# Mutating a minibinder against glycinamide ribonucleotide synthetase

The target was glycinamide ribonucleotide synthetase from Evtepia sp.

Target sequence: MRFGKGSACCVILASEGYPQHYETGFPITLPDPLPGNVQILVAGARKKDGETVTSGGRVLGVTAVAETLEEAITGAYAAADTVKFQNAYFRRDIGQRALEAKKGV

Starting minibinder sequence: SNNIIVVTEKILKKAKKILKKLKKSKSKKEKKLYRFIKEAIKKIKKDPNYDDYAMEQLGEVLKELGATSPKEKLFYINLVAALLLDYN

The predicted pose of the binder on its target:
Amino acid sequence: MRFGKGSACCVILASEGYPQHYETGFPITLPDPLPGNVQILVAGARKKDGETVTSGGRVLGVTAVAETLEEAITGAYAAADTVKFQNAYFRRDIGQRALEAKKGV
Amino acid sequence: SNNIIVVTEKILKKAKKILKKLKKSKSKKEKKLYRFIKEAIKKIKKDPNYDDYAMEQLGEVLKELGATSPKEKLFYINLVAALLLDYN
């Protein structure tokens, strides 16, 4: 993949209820294969008997790289939707506000 | 390359060393990156809804830095994301 002039977007997936009250220990399903322009950073997770489960509030980041900011945002949210754990939470409106702010300037 | 990266203590230690190096840099661009990262970490400690906004703003900062290689852009994205994810 090339992104010389490109943009990137990272979506953070959290355990629902973070930071107040949230449950952990839920199995995480990652897409396989990942799209070539997508990378996942796994943080709030641990191995349990060969299975990856959630272990924190902020669980992982999903990054997409693309030629434009709009494409990067779309790709990041699309990839975030393919990551599964029972109490997964992420904001869907943050990218839209950044795009609107950029256009409004 | 590897599309799934587990953020280990080793990776976090490297990220924090790089952050300290940015703090001491005489480059205006690297100082701007340092200030951005420091402010982003401060804001996400107070409001977890700020995470995605901070990552989107990073894209603008990298453009201003003149990051011209895909590898360099991804390096800084991973650096910042790893540092933000540390706050569980």

All structures and binding outcomes here were predicted by computation, and none was measured.

## 1. N49E

N49, in the binder's third helix, only grazed target Y89 and R91. With glutamate in its place, computed binding stayed about level, and the starting design remained the running best. E49 found no lasting partner, which suggested that the asparagine's faint contacts had been worth little.

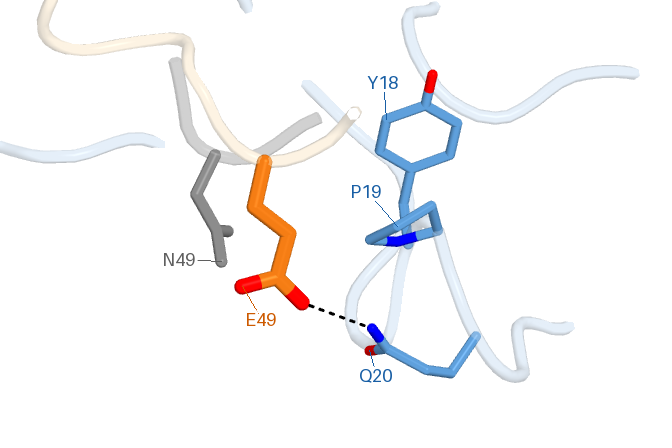
N49E near target Y18, P19 and Q20, with the old binder laid onto the new pose, the old side chain gray, the new one orange and target residues blue. These views use one predicted model apiece and draw its polar contacts as dashes; the text follows the consensus of the predictions, so the two can differ.

## 2. I5N + K63M + L85F

Binder I5 lay in a strand, pairing with the backbone of target I40 and V42 and resting against Q39 and L41. On the binder's helices, K63 sat near the like-charged target K102, while L85 nestled among target I12, A43, R58 and L60. This variant ranked worse and was dropped.

N5 kept the backbone pairing but lost the packing, M63 had no steady contact, and F85 exchanged target I12 for L41. Making a hydrophobic strand position polar may have been costly, although the mutations were not separated.

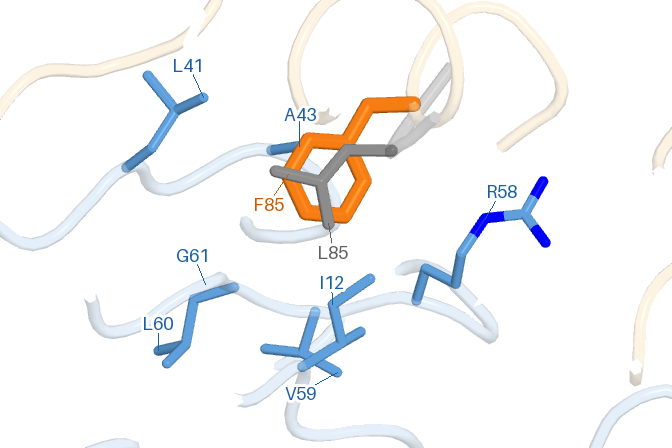
L85F among target I12, L41, A43, R58 and L60.

## 3. L74R + Y87Q

L74, in the binder's fourth helix, leaned on target Q39, and binder loop residue Y87 hydrogen-bonded through its backbone to target Y18 and R58. The predicted effect was positive, making this the running best.

R74 reached target V65 as well as Q39, while Q87 preserved the backbone bonds. Arginine's long stem and charged tip may suit this partly polar surface, but either mutation could have supplied the gain.

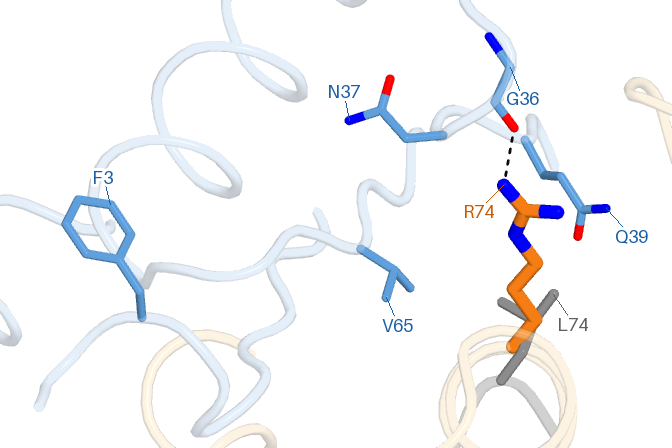
L74R beside target N37, Q39 and V65.

## 4. N49H

Binder N49 now rested against target R91. Replacing it with histidine left the ranking essentially unchanged, so the mutation was not kept. H49 lay against target Y89 instead, apparently trading one modest contact for another.

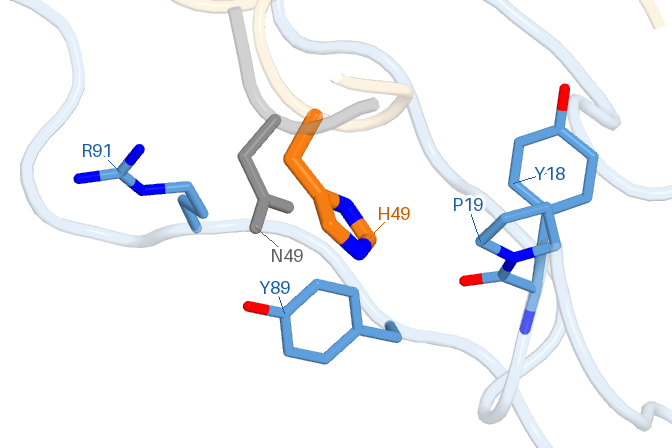
N49H with target Y18, P19, Y89 and R91.

## 5. I77T

I77, in the binder's fourth helix, contacted target strand residues A8 and T63. Computed binding went up with threonine, and the mutation joined the running best.

T77 touched the same residues. Elsewhere, new hydrogen bonds linked binder N49 to target Y89 and binder K73 to the backbone of target A66, while bonds around target R58 rearranged. A smaller, still branched side chain may have let the helix settle more comfortably.

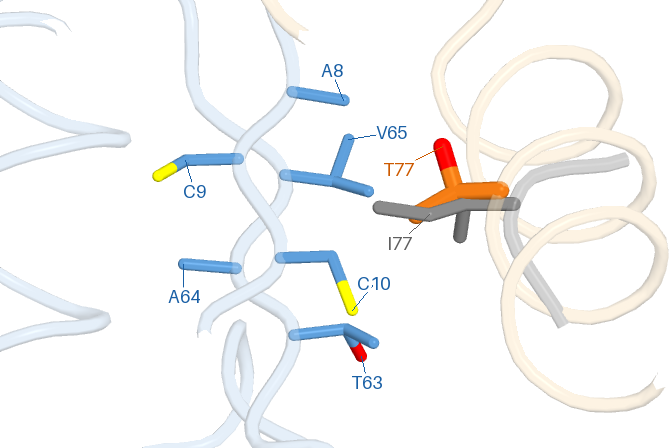
I77T facing target A8, C9, C10 and T63.

## 6. S69D

S69 sat in a binder loop without a regular partner on the target. Aspartate there was expected to reduce affinity, and the variant was set aside. D69 made no lasting contact either. Binder T77 lost its packing on target A8, and binder L85 its packing on target R58, but nothing local explained why.

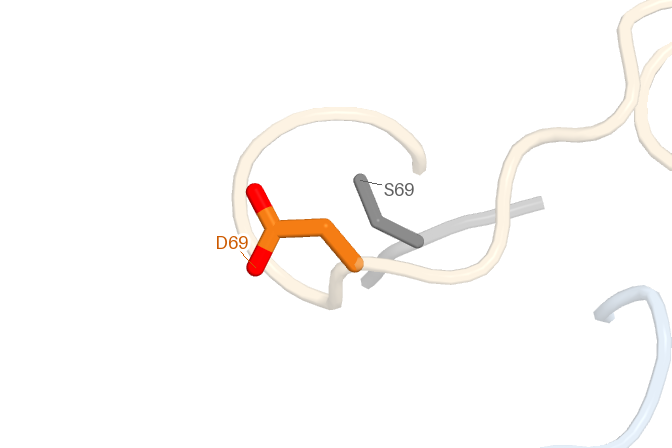
S69D, with no target residue near enough to be drawn.

## 7. E9P + S69D + K73A

Neither E9, in the binder's first helix, nor S69 engaged the target steadily. Binder K73, in the fourth helix, lay against target G6 and V65 and bonded to the backbone of A66. The combination ranked better, and all three mutations entered the running best.

The binder shifted on the target. A73 met target S7, D69 brushed target G4, and P9 stayed out of contact. Binder D51 gained a salt bridge with target R58. Shortening residue 73 may have permitted the new seating, though this was not isolated. S69D had been unfavorable alone, so either its effect depended on context or its companions outweighed it.

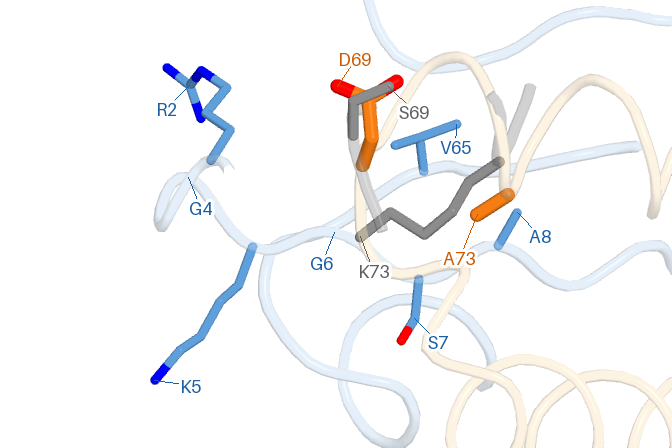
K73A and S69D near target G4, G6, S7 and V65.

## 8. N3E + K63S + L84Y

Binder loop residue N3 paired with the backbone of target I40. On the binder's helices, K63 now rested on target L69, and L84 skimmed target R58. Computed binding went down sharply, leaving the running best in place.

E3 kept its backbone bond and added target Q39, Y84 covered target I12 and R58, and S63 lost contact. Meanwhile, binder D51 lost its salt bridge and binder D52 its bonds to the target backbone. The bulky tyrosine may have disturbed this polar network, although the other mutations could share the blame.

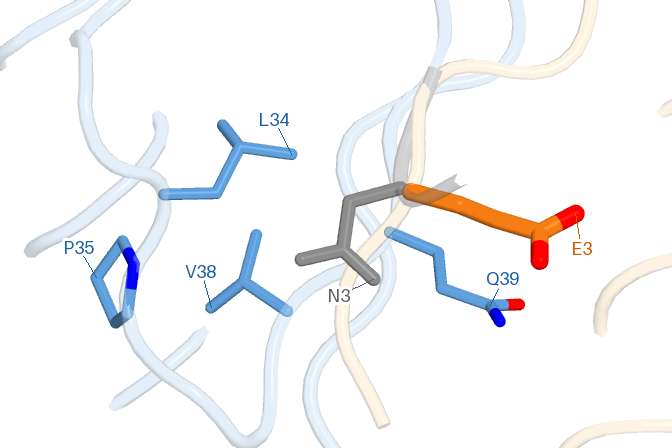
N3E beside target L34, P35, V38 and Q39.

## 9. N49H + T68V

Binder N49 hydrogen-bonded to target Y89, and binder loop residue T68 shared a backbone hydrogen bond with target G6. The predicted effect was negative, and neither mutation was retained.

Both new residues lacked steady target contacts. Because N49H had been neutral in an earlier background, T68V was the likelier cause. A side chain can alter a loop's shape and so break a bond made only by backbone atoms.

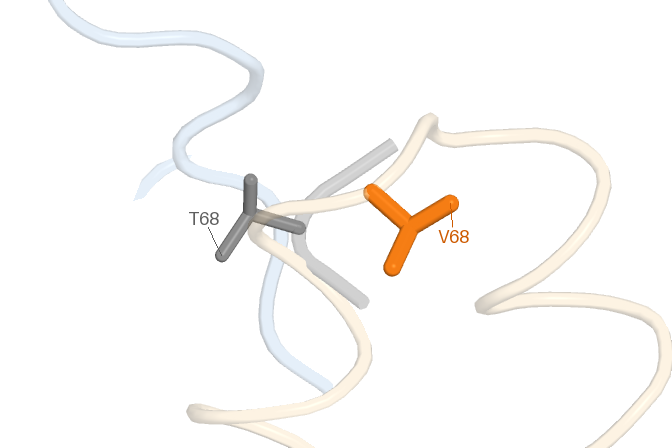
T68V with the old binder laid onto the new pose and no target residue close enough to show.

## 10. D52S

D52, in the binder's third helix, touched target V11 and I94 and bonded to the backbone of target I12 and R91. Serine made no appreciable difference to predicted affinity, so aspartate stayed.

S52 kept the bond to target R91 and the contact with I94, while binder E56 gained a hydrogen bond to target Y77. A small polar group seemed sufficient here, even without a charge.

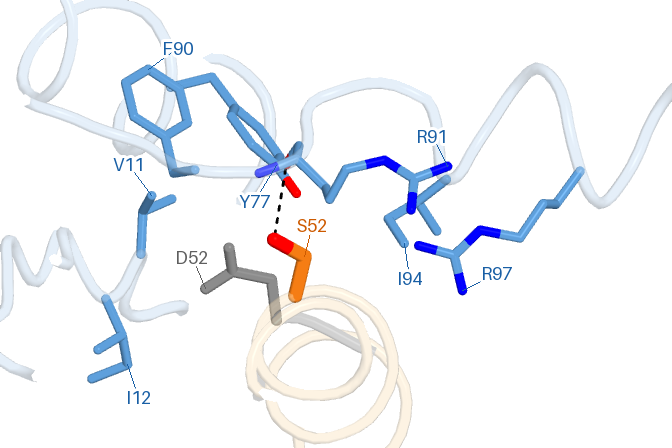
D52S among target V11, I12, R91 and I94.

## 11. V6E + E56G

Binder strand residue V6 lightly touched target V42, while binder E56, in the third helix, lay across target I73 and I94. The pair ranked worse and was discarded.

E6 remained peripheral, and G56 merely grazed target L69. Glycine removes side-chain packing and tends to destabilize helices, which offered a plausible explanation without excluding a cost from V6E.

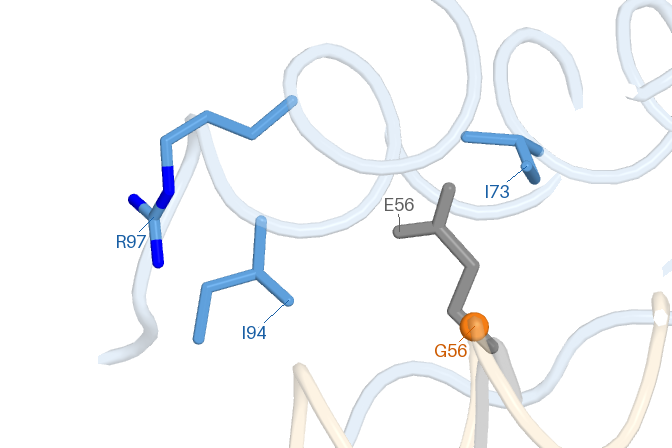
E56G opposite target I73, I94 and R97.

## 12. I4Y + Y53K + Q87E

In the binder, strand residue I4 contacted target L30, helical Y53 brushed target I94 and R97, and the Q87 backbone bonded to target Y18 and R58. Together the mutations were expected to reduce affinity, and the running best stood.

Y4 spread over target L30, P31, L34 and I40, E87 bonded to the backbone of target G57 and R58, and K53 had no steady partner. The bond between binder T68 and target G6 disappeared, as did binder K63's packing. Local gains may have come at the expense of fit elsewhere.

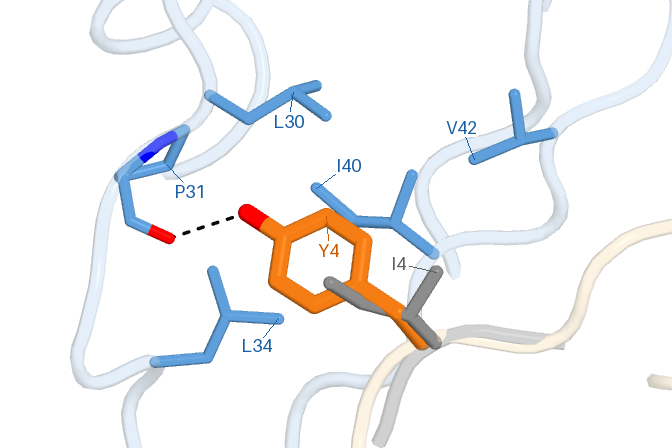
I4Y against target L30, P31, L34 and I40.

## 13. Y53L + A81E + Q87E

A81, in the binder's fourth helix, sat against target C10. Binder Y53 had only glancing contacts, and Q87 made its backbone bonds to target Y18 and R58. The predicted effect was strongly negative, so nothing was carried forward.

The binder moved, with E81 lodged among target C10, L41 and G61 and hydrogen-bonded to T63. L53 grazed target R97, and E87 again engaged target G57 and R58. Placing a charge in a tight, largely nonpolar site probably cost more than a hydrogen bond repaid, though A81E was never tested alone.

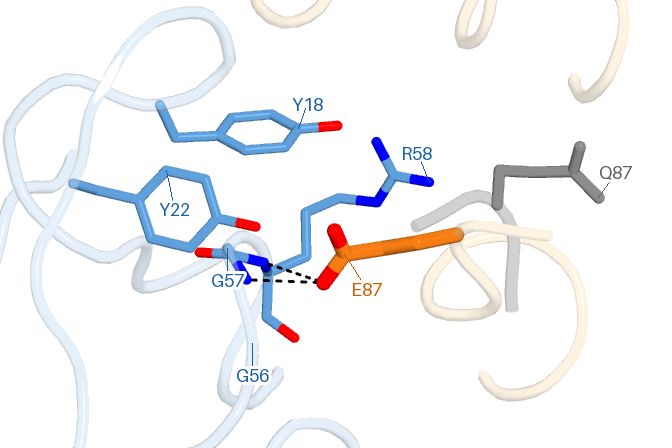
Q87E near target Y18, G57 and R58.

## 14. P70A

P70, at the start of the binder's fourth helix, rested on target loop residues K5 and G6. With alanine, computed binding went down, and proline was retained. A70 touched only target G6. The proline ring likely supplied both contact surface and a rigid start to the helix.

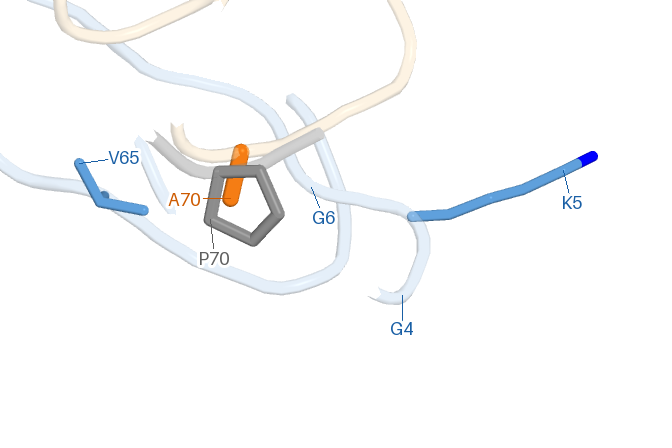
P70A beside target G4, K5, G6 and V65.

## 15. E56F + T68D + T77I

Binder E56 contacted target I73 and I94, binder T68 bonded to target G6, and binder T77 lay along target A8, C9 and C10. This variant ranked far worse and was dropped.

F56 reached a broad patch that included target Y77 and A98, and D68 kept the backbone bond. I77 no longer touched target C9, and binder A81 came away from target C10. Reversing the favorable I77T mutation may have contributed, as may the phenylalanine's bulk.

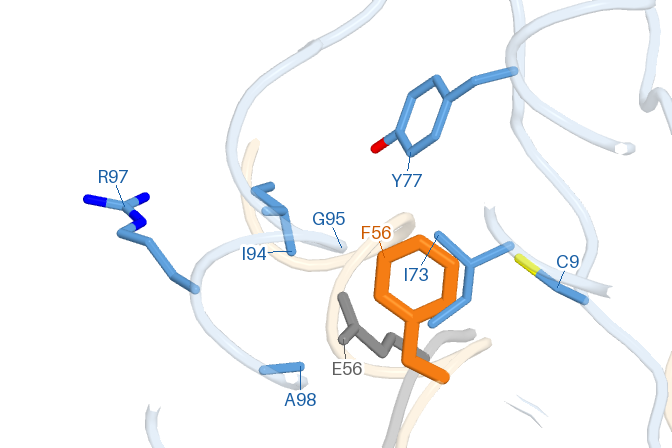
E56F among target C9, I73, Y77, I94 and A98.

## 16. P48D + N88F

P48, in the binder's third helix, lay against target Y18 and P19. The binder's terminal N88 rested on target R58 and bonded to its backbone. These mutations were expected to reduce affinity greatly and were not adopted.

D48 kept only target P19, F88 scarcely reached target R58, and binder D52 lost its bonds to the target backbone. Losing both a ring-to-ring contact and a polar attachment probably loosened this end of the interface.

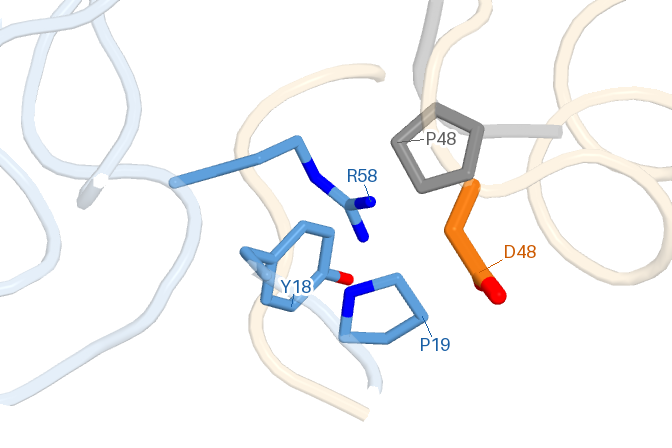
P48D with target Y18, P19 and R58.

## 17. P48E + N88G

The same binder positions changed again, P48 on target Y18 and P19, and N88 on target R58. Computed binding went down, and the running best held.

E48 had no stable contact, whereas G88 formed backbone hydrogen bonds with target G57 and R58. Glycine's flexibility may have softened the loss. Both variants were consistent with a preference for proline at position 48, though neither isolated it.

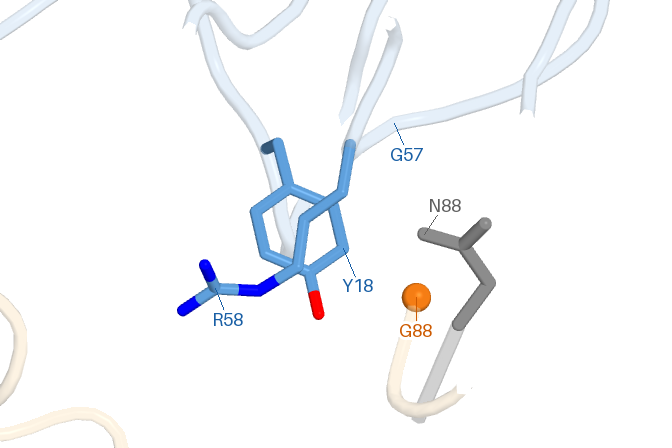
N88G beside target Y18, G57 and R58.

## 18. I44Q + N49H

I44, in the binder's second helix, bonded through its backbone to target R58, and binder N49 bonded to target Y89. The predicted effect was roughly neutral, and the running best was unchanged. Q44 only brushed target R58, and H49 had no steady partner, so both hydrogen bonds appeared dispensable.

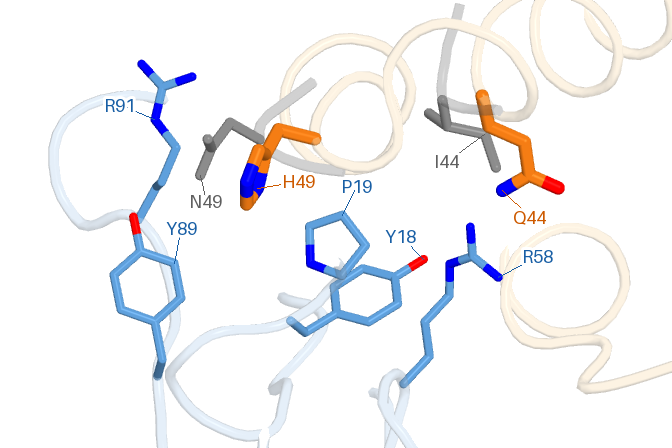
N49H and I44Q near target Y18, R58, Y89 and R91.

## The overall best design

Variant 7 was the overall best and ranked far better than the start. It carried E9P + S69D + K73A + L74R + I77T + Y87Q, and its interface was predicted with confidence.

Final sequence: SNNIIVVTPKILKKAKKILKKLKKSKSKKEKKLYRFIKEAIKKIKKDPNYDDYAMEQLGEVLKELGATDPKEARFYTNLVAALLLDQN

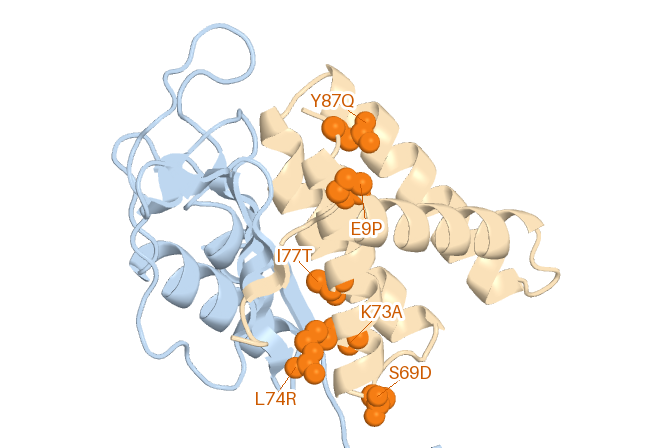
The whole final complex, with the target pale blue, the binder pale orange and side chains that differ from the start as orange spheres.

## What the predictions favored

The favored binder paired its backbone with target I40 and V42 through positions 3, 5 and 7, supported by hydrophobic I4, I5 and V7. Its fourth helix placed small residues at 73, 77 and 81 along target S7 to C10, with threonine at 77 the best-isolated gain. Binder R74 and N78 met target Q39, and binder L85 sat among target I12, A43 and L60.

Around this core, the predictions favored proline at binder position 70 and probably 48, and a loop holding T68 against target G6. The best design also kept an acidic D51 facing target R58 and a side chain at 56 long enough to reach target I73 and I94. Binder position 52 accepted either aspartate or serine, and 44 and 49 tolerated the polar replacements tried.

The changes to avoid, inferred from combined mutations, were charge at binder positions 48 or 81, polarity at 5, valine at 68, glycine at 56, and added aromatic bulk. New aromatic residues often touched more of the target, yet no variant introducing phenylalanine or tyrosine improved predicted binding.